Engineer: Which surface of the target does this minibinder cover?

Analyst: It lies across a strand, nearby loops and part of a helix on an SRPBCC domain-containing protein from Nocardia. The patch mixes hydrophobic side chains with acidic ones.

Engineer: The target sequence is: MSRSRARLHTIDGYVLRFERDLVWQPPERLWSLLTEERTPAVGGPAPVRSTNAHVEAGELVGVEPPRRLEYRWRHDGAVAGTVRWSFEADPDLGVRVELRQTLPDGLARLRPELLAAWHVQLELFFAATQGDIRCPWPADRVAALTARYAAGLGE

The starting binder is: GRRRTIEYYTFDPDGNAVGPQEFTFSDDIDEIRRAKSIAEKFLRDAQEAGDHDLVYYANEQLLTALRALREAR

Folding the sequences together gives this model.
Amino acid sequence: MSRSRARLHTIDGYVLRFERDLVWQPPERLWSLLTEERTPAVGGPAPVRSTNAHVEAGELVGVEPPRRLEYRWRHDGAVAGTVRWSFEADPDLGVRVELRQTLPDGLARLRPELLAAWHVQLELFFAATQGDIRCPWPADRVAALTARYAAGLGE
Amino acid sequence: GRRRTIEYYTFDPDGNAVGPQEFTFSDDIDEIRRAKSIAEKFLRDAQEAGDHDLVYYANEQLLTALRALREAR
Repeated sequence: MSRSRARLHTIDGYVLRFERDLVWQPPERLWSLLTEERTPAVGGPAPVRSTNAHVEAGELVGVEPPRRLEYRWRHDGAVAGTVRWSFEADPDLGVRVELRQTLPDGLARLRPELLAAWHVQLELFFAATQGDIRCPWPADRVAALTARYAAGLGE
Repeated sequence: GRRRTIEYYTFDPDGNAVGPQEFTFSDDIDEIRRAKSIAEKFLRDAQEAGDHDLVYYANEQLLTALRALREAR
């Protein structure tokens, strides 16, 4: 079961964080899946296709194979923050997947939609690690999760 | 002692999932290893059946046993 949290950033903004543990998977496999076997480089384009409608992937700012990929994200053409994917090997459990997104106060109203979209994208990512599955984007599920996250945030 | 439960499915000869069934275990290392073995089989069977929802469910059950094992070491 994926874990998701919305945290207040004390300076100016928010950090959204998802964490999931996957048994029997090494970081290298997750890295290969995420990057589609390309070789990302700082300053170049993020090799990640975003199914999150609010997140346009931009310039890579951190690349540490097989453990960390970090890129700027844009919303309506403007840089809004960073997205970081992290894969940490755990000798007892397998691999810990973390997705961390920063966003400015001005986009705080997007938190339910962002959380719902990442929740589903991580579900699809997990399915892909278990097989070569091409699942369509489940818009009805995303809408339901958006409502659930909005209720949890008191919005 | 701490008590934990895993849930799992078995698969009939036609490949249909049967369950869920429960296994409740203590902090006893042999019981934890049994829970791990049950969850591992469930995960392998779900993968072989191609049932991705059950694969995810089995992943969570195996994590429960693995976390218990880590705590017992």

Analyst: Every structure and change in binding here is a computed prediction, with no laboratory measurement behind it. Each round is compared with the reference, the best design so far.

Engineer: Take V55P/R70N. In the binder's second helix, Val55 rests against target Gln130, while Arg70 forms salt bridges with target Asp90 and Asp92 and touches Leu93.

Analyst: The pair is expected to reduce affinity. Pro55 still meets Gln130, but Asn70 only grazes Asp92 and Leu93. Lost charge pairing could be responsible, as could a proline straining the helix.

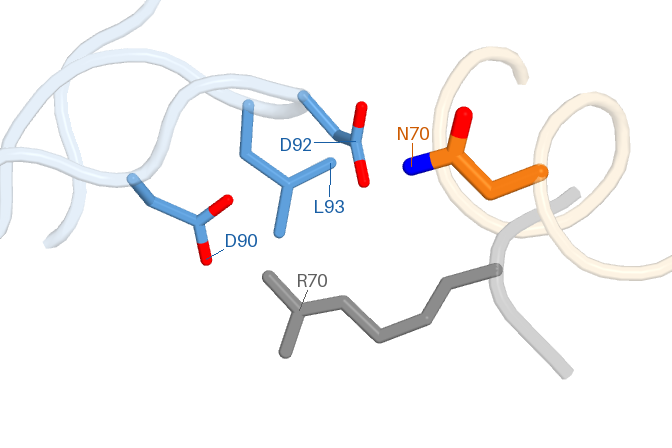
R70N beside target Asp90, Asp92 and Leu93, with the old side chain gray, the new one orange and target residues blue. Each close-up shows one of several predicted models, with close polar atoms joined by dashes; the text follows the consensus of the predictions, so the two can differ.

Engineer: What about L63F? Leu63, in the same helix, sits against target Asp21, Val23 and Leu93.

Analyst: Predicted affinity falls sharply, and the binder has no reliable placement. A rigid, flat ring may fit this spot less well than leucine's branched shape.

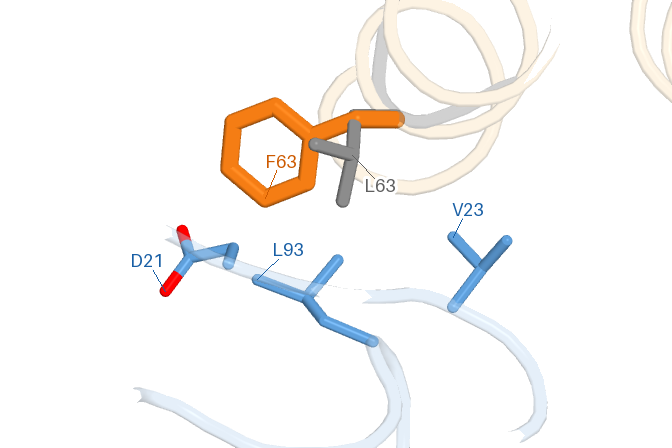
L63F overlaid on the earlier pose, with target Asp21, Val23 and Leu93.

Engineer: And Y56N? Tyr56, also in the second helix, hydrogen-bonds to the backbone of target Met1 and Ser2 and touches Met1 and Arg20.

Analyst: This is expected to enhance affinity greatly, and it becomes the reference. Asn56 and its neighbor Val55 now contact target Phe126. The smaller residue perhaps lets the binder settle against the target's helix instead of leaning on a potentially mobile chain end.

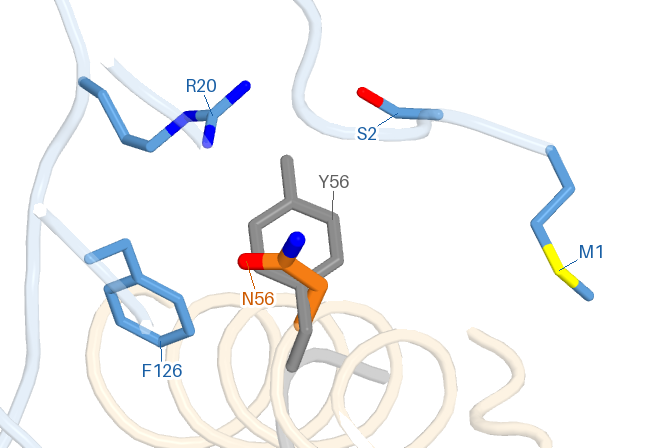
Y56N with target Met1, Ser2, Arg20 and Phe126.

Engineer: How does F42S/V55I fare? Phe42, in the first helix, has no consistent target contact; Val55 touches target Phe126 and Gln130.

Analyst: Affinity is expected to drop. Ser42 stays off the interface, Ile55 keeps only Gln130, and binder Asn59 also loses touch with Phe126. Isoleucine may disturb the fit, or removing phenylalanine may loosen the binder's own packing.

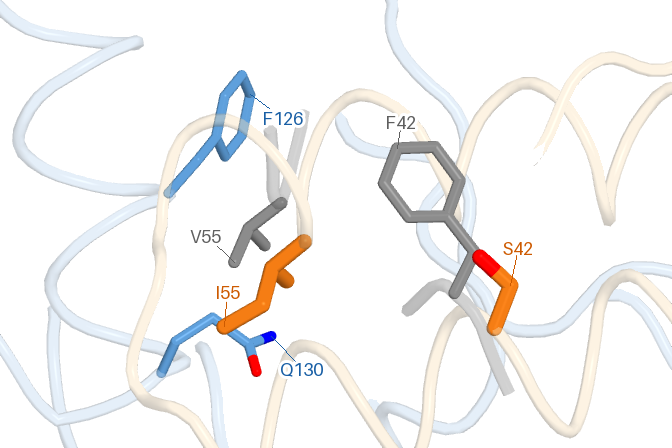
F42S/V55I with target Phe126 and Gln130.

Engineer: Consider H52Y/T64I, both in the second helix. His52 now touches target Cys135, while Thr64 makes no lasting contact.

Analyst: Together they are expected to enhance affinity, and both enter the reference. Tyr52 spreads across target Glu123, Leu124, Cys135 and Pro138, and binder Glu60 picks up Ser2. The larger ring plausibly covers more nonpolar surface. Ile64 remains off the target, but could contribute by stabilizing the binder.

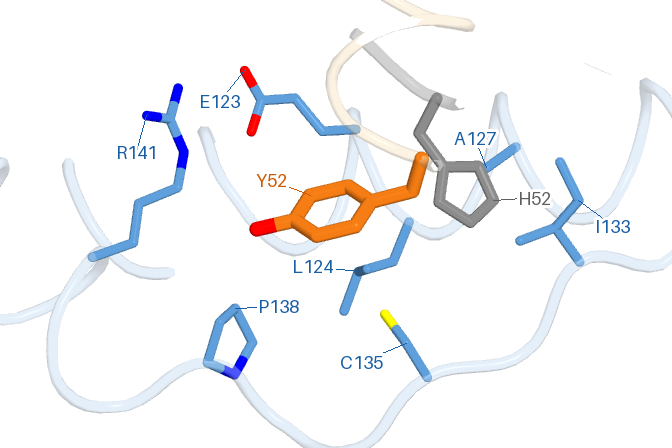
H52Y among target Glu123, Leu124, Cys135, Pro138 and their neighbors.

Engineer: What happens with L66V/R67Q? Farther along that helix, Leu66 contacts target Val23 and Leu93, and Arg67 touches Leu93 and forms a salt bridge with Asp21.

Analyst: A large loss of affinity is predicted, with no dependable bound arrangement. Valine is shorter and less suited to helices, and glutamine lacks the charge to pair with aspartate. Either could matter.

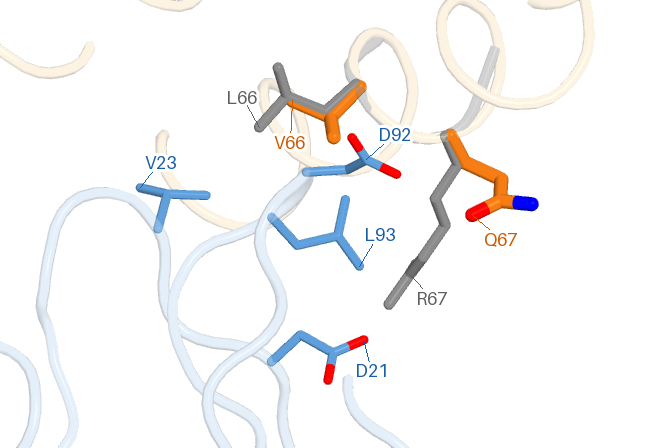
L66V/R67Q overlaid on the earlier pose, with target Asp21, Val23, Asp92 and Leu93.

Engineer: And Q47E/R73S? Gln47, in the first helix, lies against target Gln130 and hydrogen-bonds to its side chain and backbone. Arg73, at the binder's tail, pairs with target Asp92.

Analyst: These are expected to reduce affinity substantially. Glu47 touches Gln130 without the hydrogen bonds, Ser73 leaves the target, and binder Val55, Glu60 and Arg67 lose some packing. Both mutations make the binder more negative, which probably suits this partly acidic surface poorly.

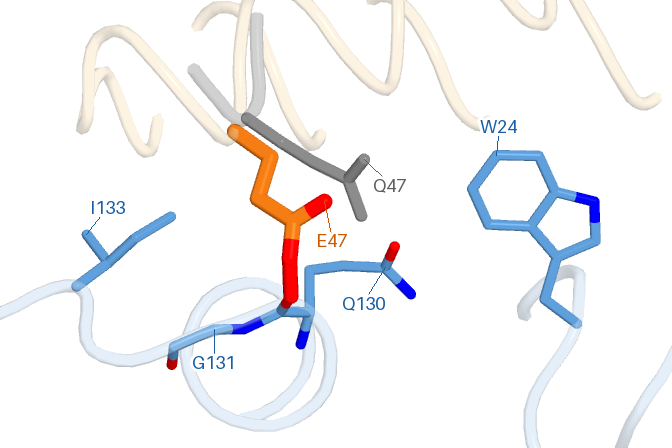
Q47E with target Trp24, Gln130, Gly131 and Ile133.

Engineer: Take L43W/N59L. Leu43, in the first helix, rests on target Trp24. Asn59, in the second, hydrogen-bonds to the backbone of target Asp21 and Val23 and contacts Leu22 and Val23.

Analyst: Predicted affinity is far lower, and the binder's position becomes uncertain. Leucine cannot supply asparagine's hydrogen bonds to the strand, and the new tryptophan may crowd Trp24.

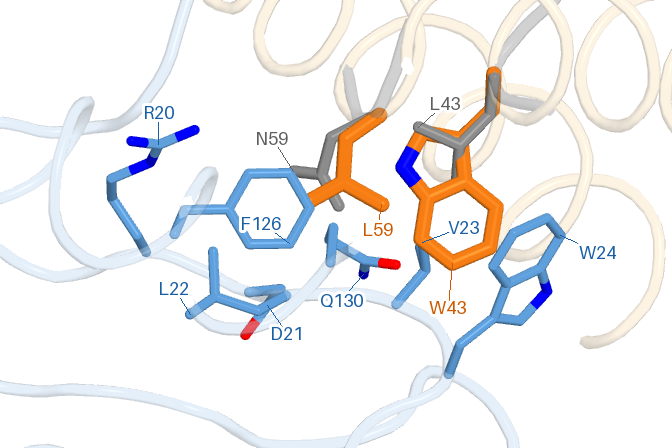
L43W/N59L overlaid on the earlier pose, with target Asp21, Val23, Trp24 and surrounding residues.

Engineer: What of N59W/L63Y? Asn59 holds that strand's backbone, and Leu63, a turn away, touches target Asp21, Val23 and Leu93.

Analyst: The pair is expected to reduce affinity severely, with no trustworthy complex emerging. Adjacent large rings may be hard to accommodate, particularly once asparagine's hydrogen bonds are gone.

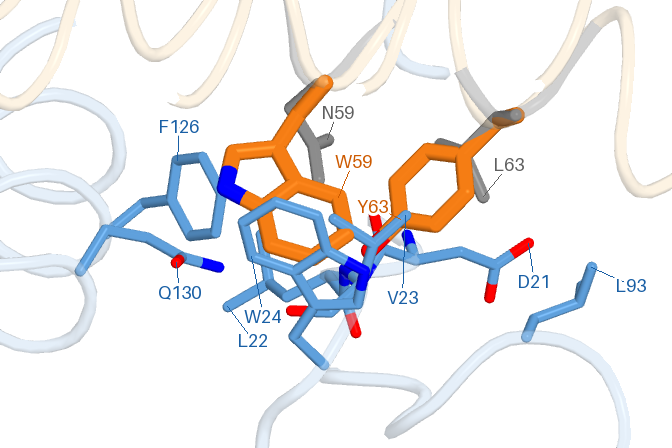
N59W/L63Y overlaid on the earlier pose, with target Asp21, Val23, Leu93 and nearby residues.

Engineer: How about Q47A/D53L? Gln47 hydrogen-bonds to target Gln130, and Asp53, in the second helix, sits near the similarly charged target Glu123.

Analyst: This is expected to enhance affinity, so both mutations join the reference. Leu53 lies against target Arg141, Ala47 still touches Gln130, and binder Leu43 now reaches Gln130 too, although Val55, Glu60 and Arg67 shed some contacts. Relief of charge repulsion is a plausible reason, though neither mutation appears alone. Gln47's hydrogen bonds seem dispensable in this combination.

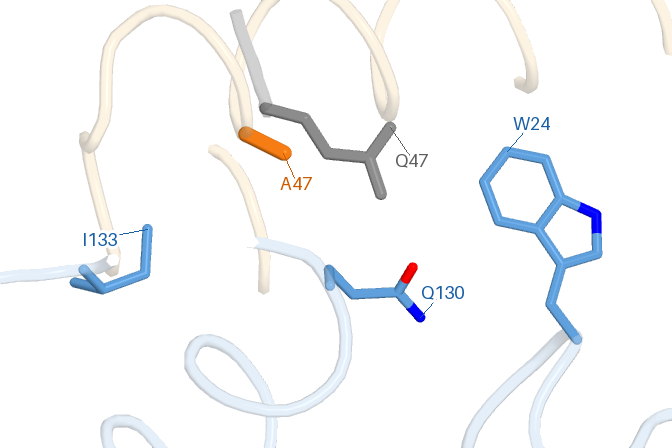
Q47A with target Trp24, Gln130 and Ile133.

Engineer: What does L63Q do? Leu63 still sits against target Asp21, Val23 and Leu93.

Analyst: Expected affinity drops steeply. Gln63 hydrogen-bonds to the Asp21 backbone but gives up leucine's packing, and the binder shifts. Binder Leu43 and Tyr52 gain contacts with the target's helix, while Ala47 and Val55 lose target Gln130 and Leu53 loses Arg141. A polar amide seems a poor substitute beside these hydrophobic residues.

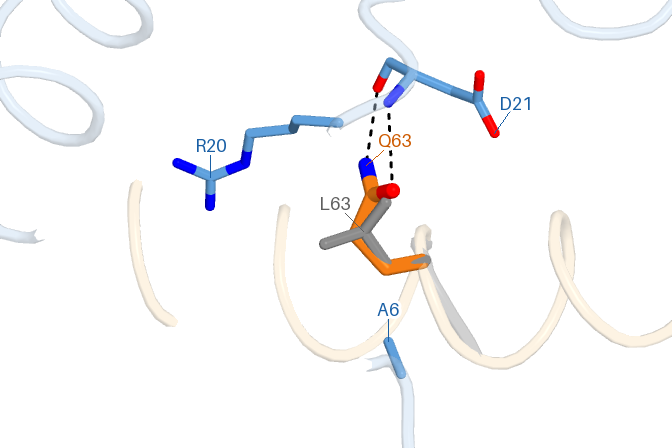
L63Q with the old binder overlaid on the new pose, beside target Ala6, Arg20 and Asp21.

Engineer: And L63M/R70M? Leu63 has those same partners, while Arg70 pairs with target Asp90 and Asp92 and touches Asp92 and Leu93.

Analyst: They are expected to reduce affinity. Met63 keeps leucine's contacts and adds target Leu22, and binder Val55 and Asn59 reach Phe126. Met70 still touches Asp92 and Leu93 but forms no salt bridges. Extra packing apparently cannot replace the charge, though methionine at 63 may carry its own cost.

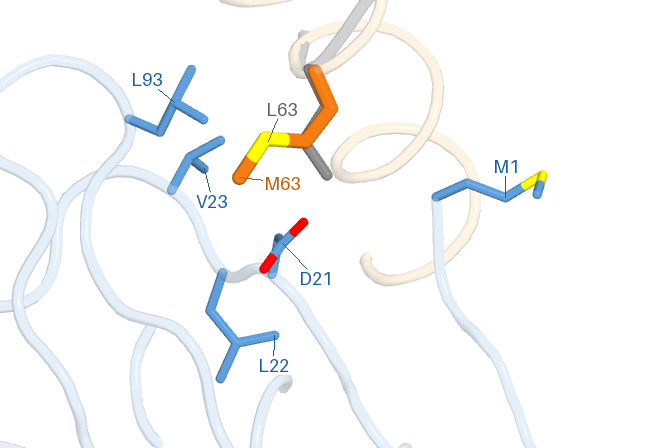
L63M with target Met1, Asp21, Leu22, Val23 and Leu93.

Engineer: Consider A47S/N59F. Ala47 touches target Gln130, and Asn59 bonds to the backbone of target Asp21 and Val23.

Analyst: Weaker binding is predicted. Ser47 hydrogen-bonds to the Gln130 backbone, and Phe59 contacts target Leu22, Val23, Phe126 and Gln130. Target Trp24 exchanges binder Leu43 and Arg44 for Lys36 and Leu66. A ring can evidently be accommodated at 59, but probably does not make up for the lost strand hydrogen bonds.

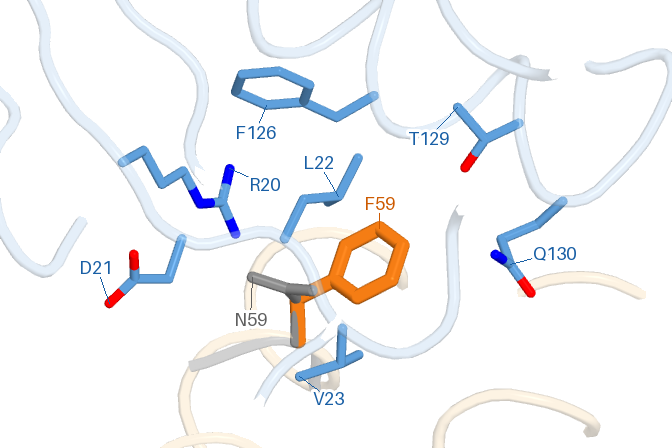
N59F with target Asp21, Leu22, Val23, Phe126, Gln130 and their neighbors.

Engineer: What about L62S/L63W? In the second helix, Leu62 touches target Val23 and Trp24, and Leu63 touches Asp21, Val23 and Leu93.

Analyst: This pair is expected to reduce affinity. Both new residues keep those partners, and Trp63 adds a hydrogen bond to the Asp21 backbone. Binder Val55 and Asn59 gain Phe126, and Lys36 replaces Arg44 on Trp24, but Arg67 loses its salt bridge with Asp21. That loss, or serine's smaller surface, may be the cost. Since tryptophan finds room, size alone cannot explain the earlier L63F result.

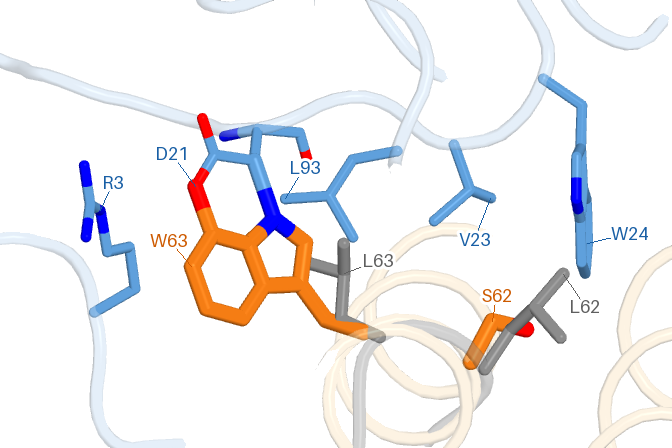
L62S/L63W with target Arg3, Asp21, Val23, Trp24 and Leu93.

Engineer: And L66M/R70K? Leu66 contacts target Val23 and Leu93, and Arg70 bridges target Asp90 and Asp92.

Analyst: Predicted affinity is essentially unchanged, so the reference stays. Met66 keeps the same partners, and Lys70 pairs with Asp92 but not Asp90. Preserving hydrophobic reach and positive charge appears to be enough.

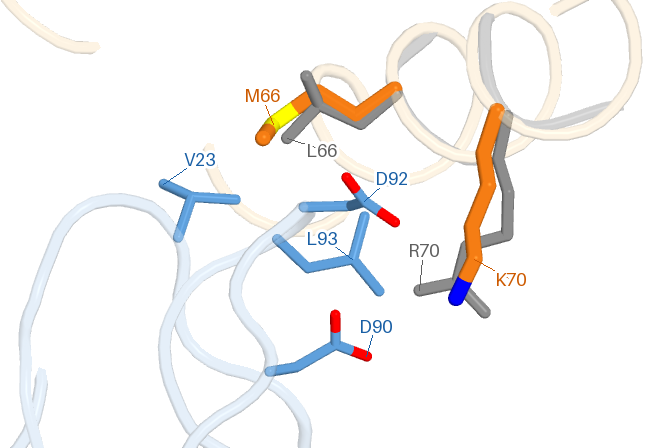
L66M/R70K with target Val23, Asp90, Asp92 and Leu93.

Engineer: How does L43I/L62P fare? Leu43 touches target Trp24 and Gln130, and Leu62 touches Val23 and Trp24.

Analyst: It is expected to reduce affinity drastically, leaving no well-defined docking position. Proline probably disrupts the middle of the second helix, and isoleucine's different branching may add to the problem.

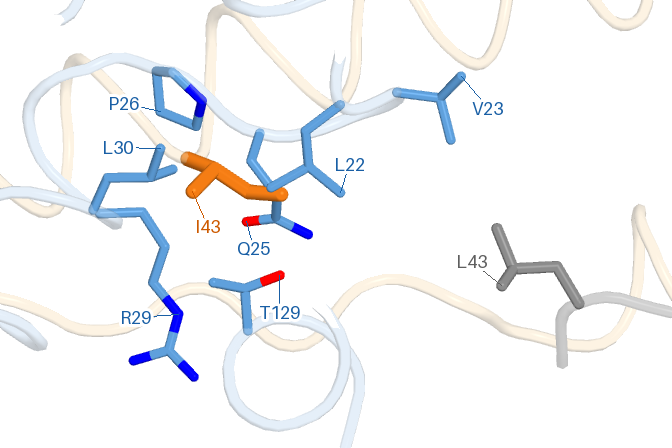
L43I overlaid on the earlier pose, with target Leu22, Val23, Gln25, Thr129 and surrounding residues.

Engineer: Which design comes out best overall?

Analyst: The one carrying Q47A/H52Y/D53L/Y56N/T64I. Its interface is predicted with confidence, and its expected affinity is far above the starting binder's. In this complex, binder Asn56 hydrogen-bonds to the backbone of target Glu123.

Its sequence is: GRRRTIEYYTFDPDGNAVGPQEFTFSDDIDEIRRAKSIAEKFLRDAAEAGDYLLVNYANEQLLIALRALREAR

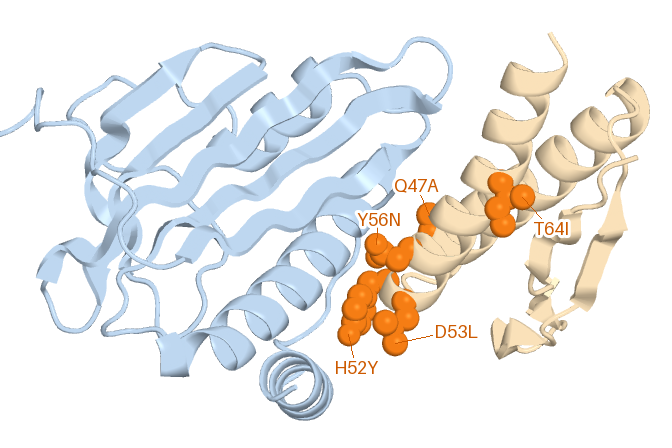
The final complex, with the target pale blue, the binder pale orange and side chains that differ from the start as orange spheres.

Engineer: So what does this target want from a binder?

Analyst: The predictions favor a second helix with Asn59 bonding to the target strand's backbone and leucines at 62, 63 and 66 covering target Val23, Trp24 and Leu93, helped by binder Leu43. Methionine appears acceptable at 66. They also favor positive residues at 67 and 70, facing target Asp21, Asp90 and Asp92. Toward the target's helix, they prefer asparagine to tyrosine at 56, along with tyrosine at 52, leucine at 53 and a small residue at 47, though those last choices are supported only in pairs.

They argue against helix prolines, added negative charge, neutralizing the arginines, swapping Asn59 for a hydrophobic residue, and polar or aromatic replacements at 63. Much of that evidence also comes from paired mutations, with Leu63 the clearest position to preserve.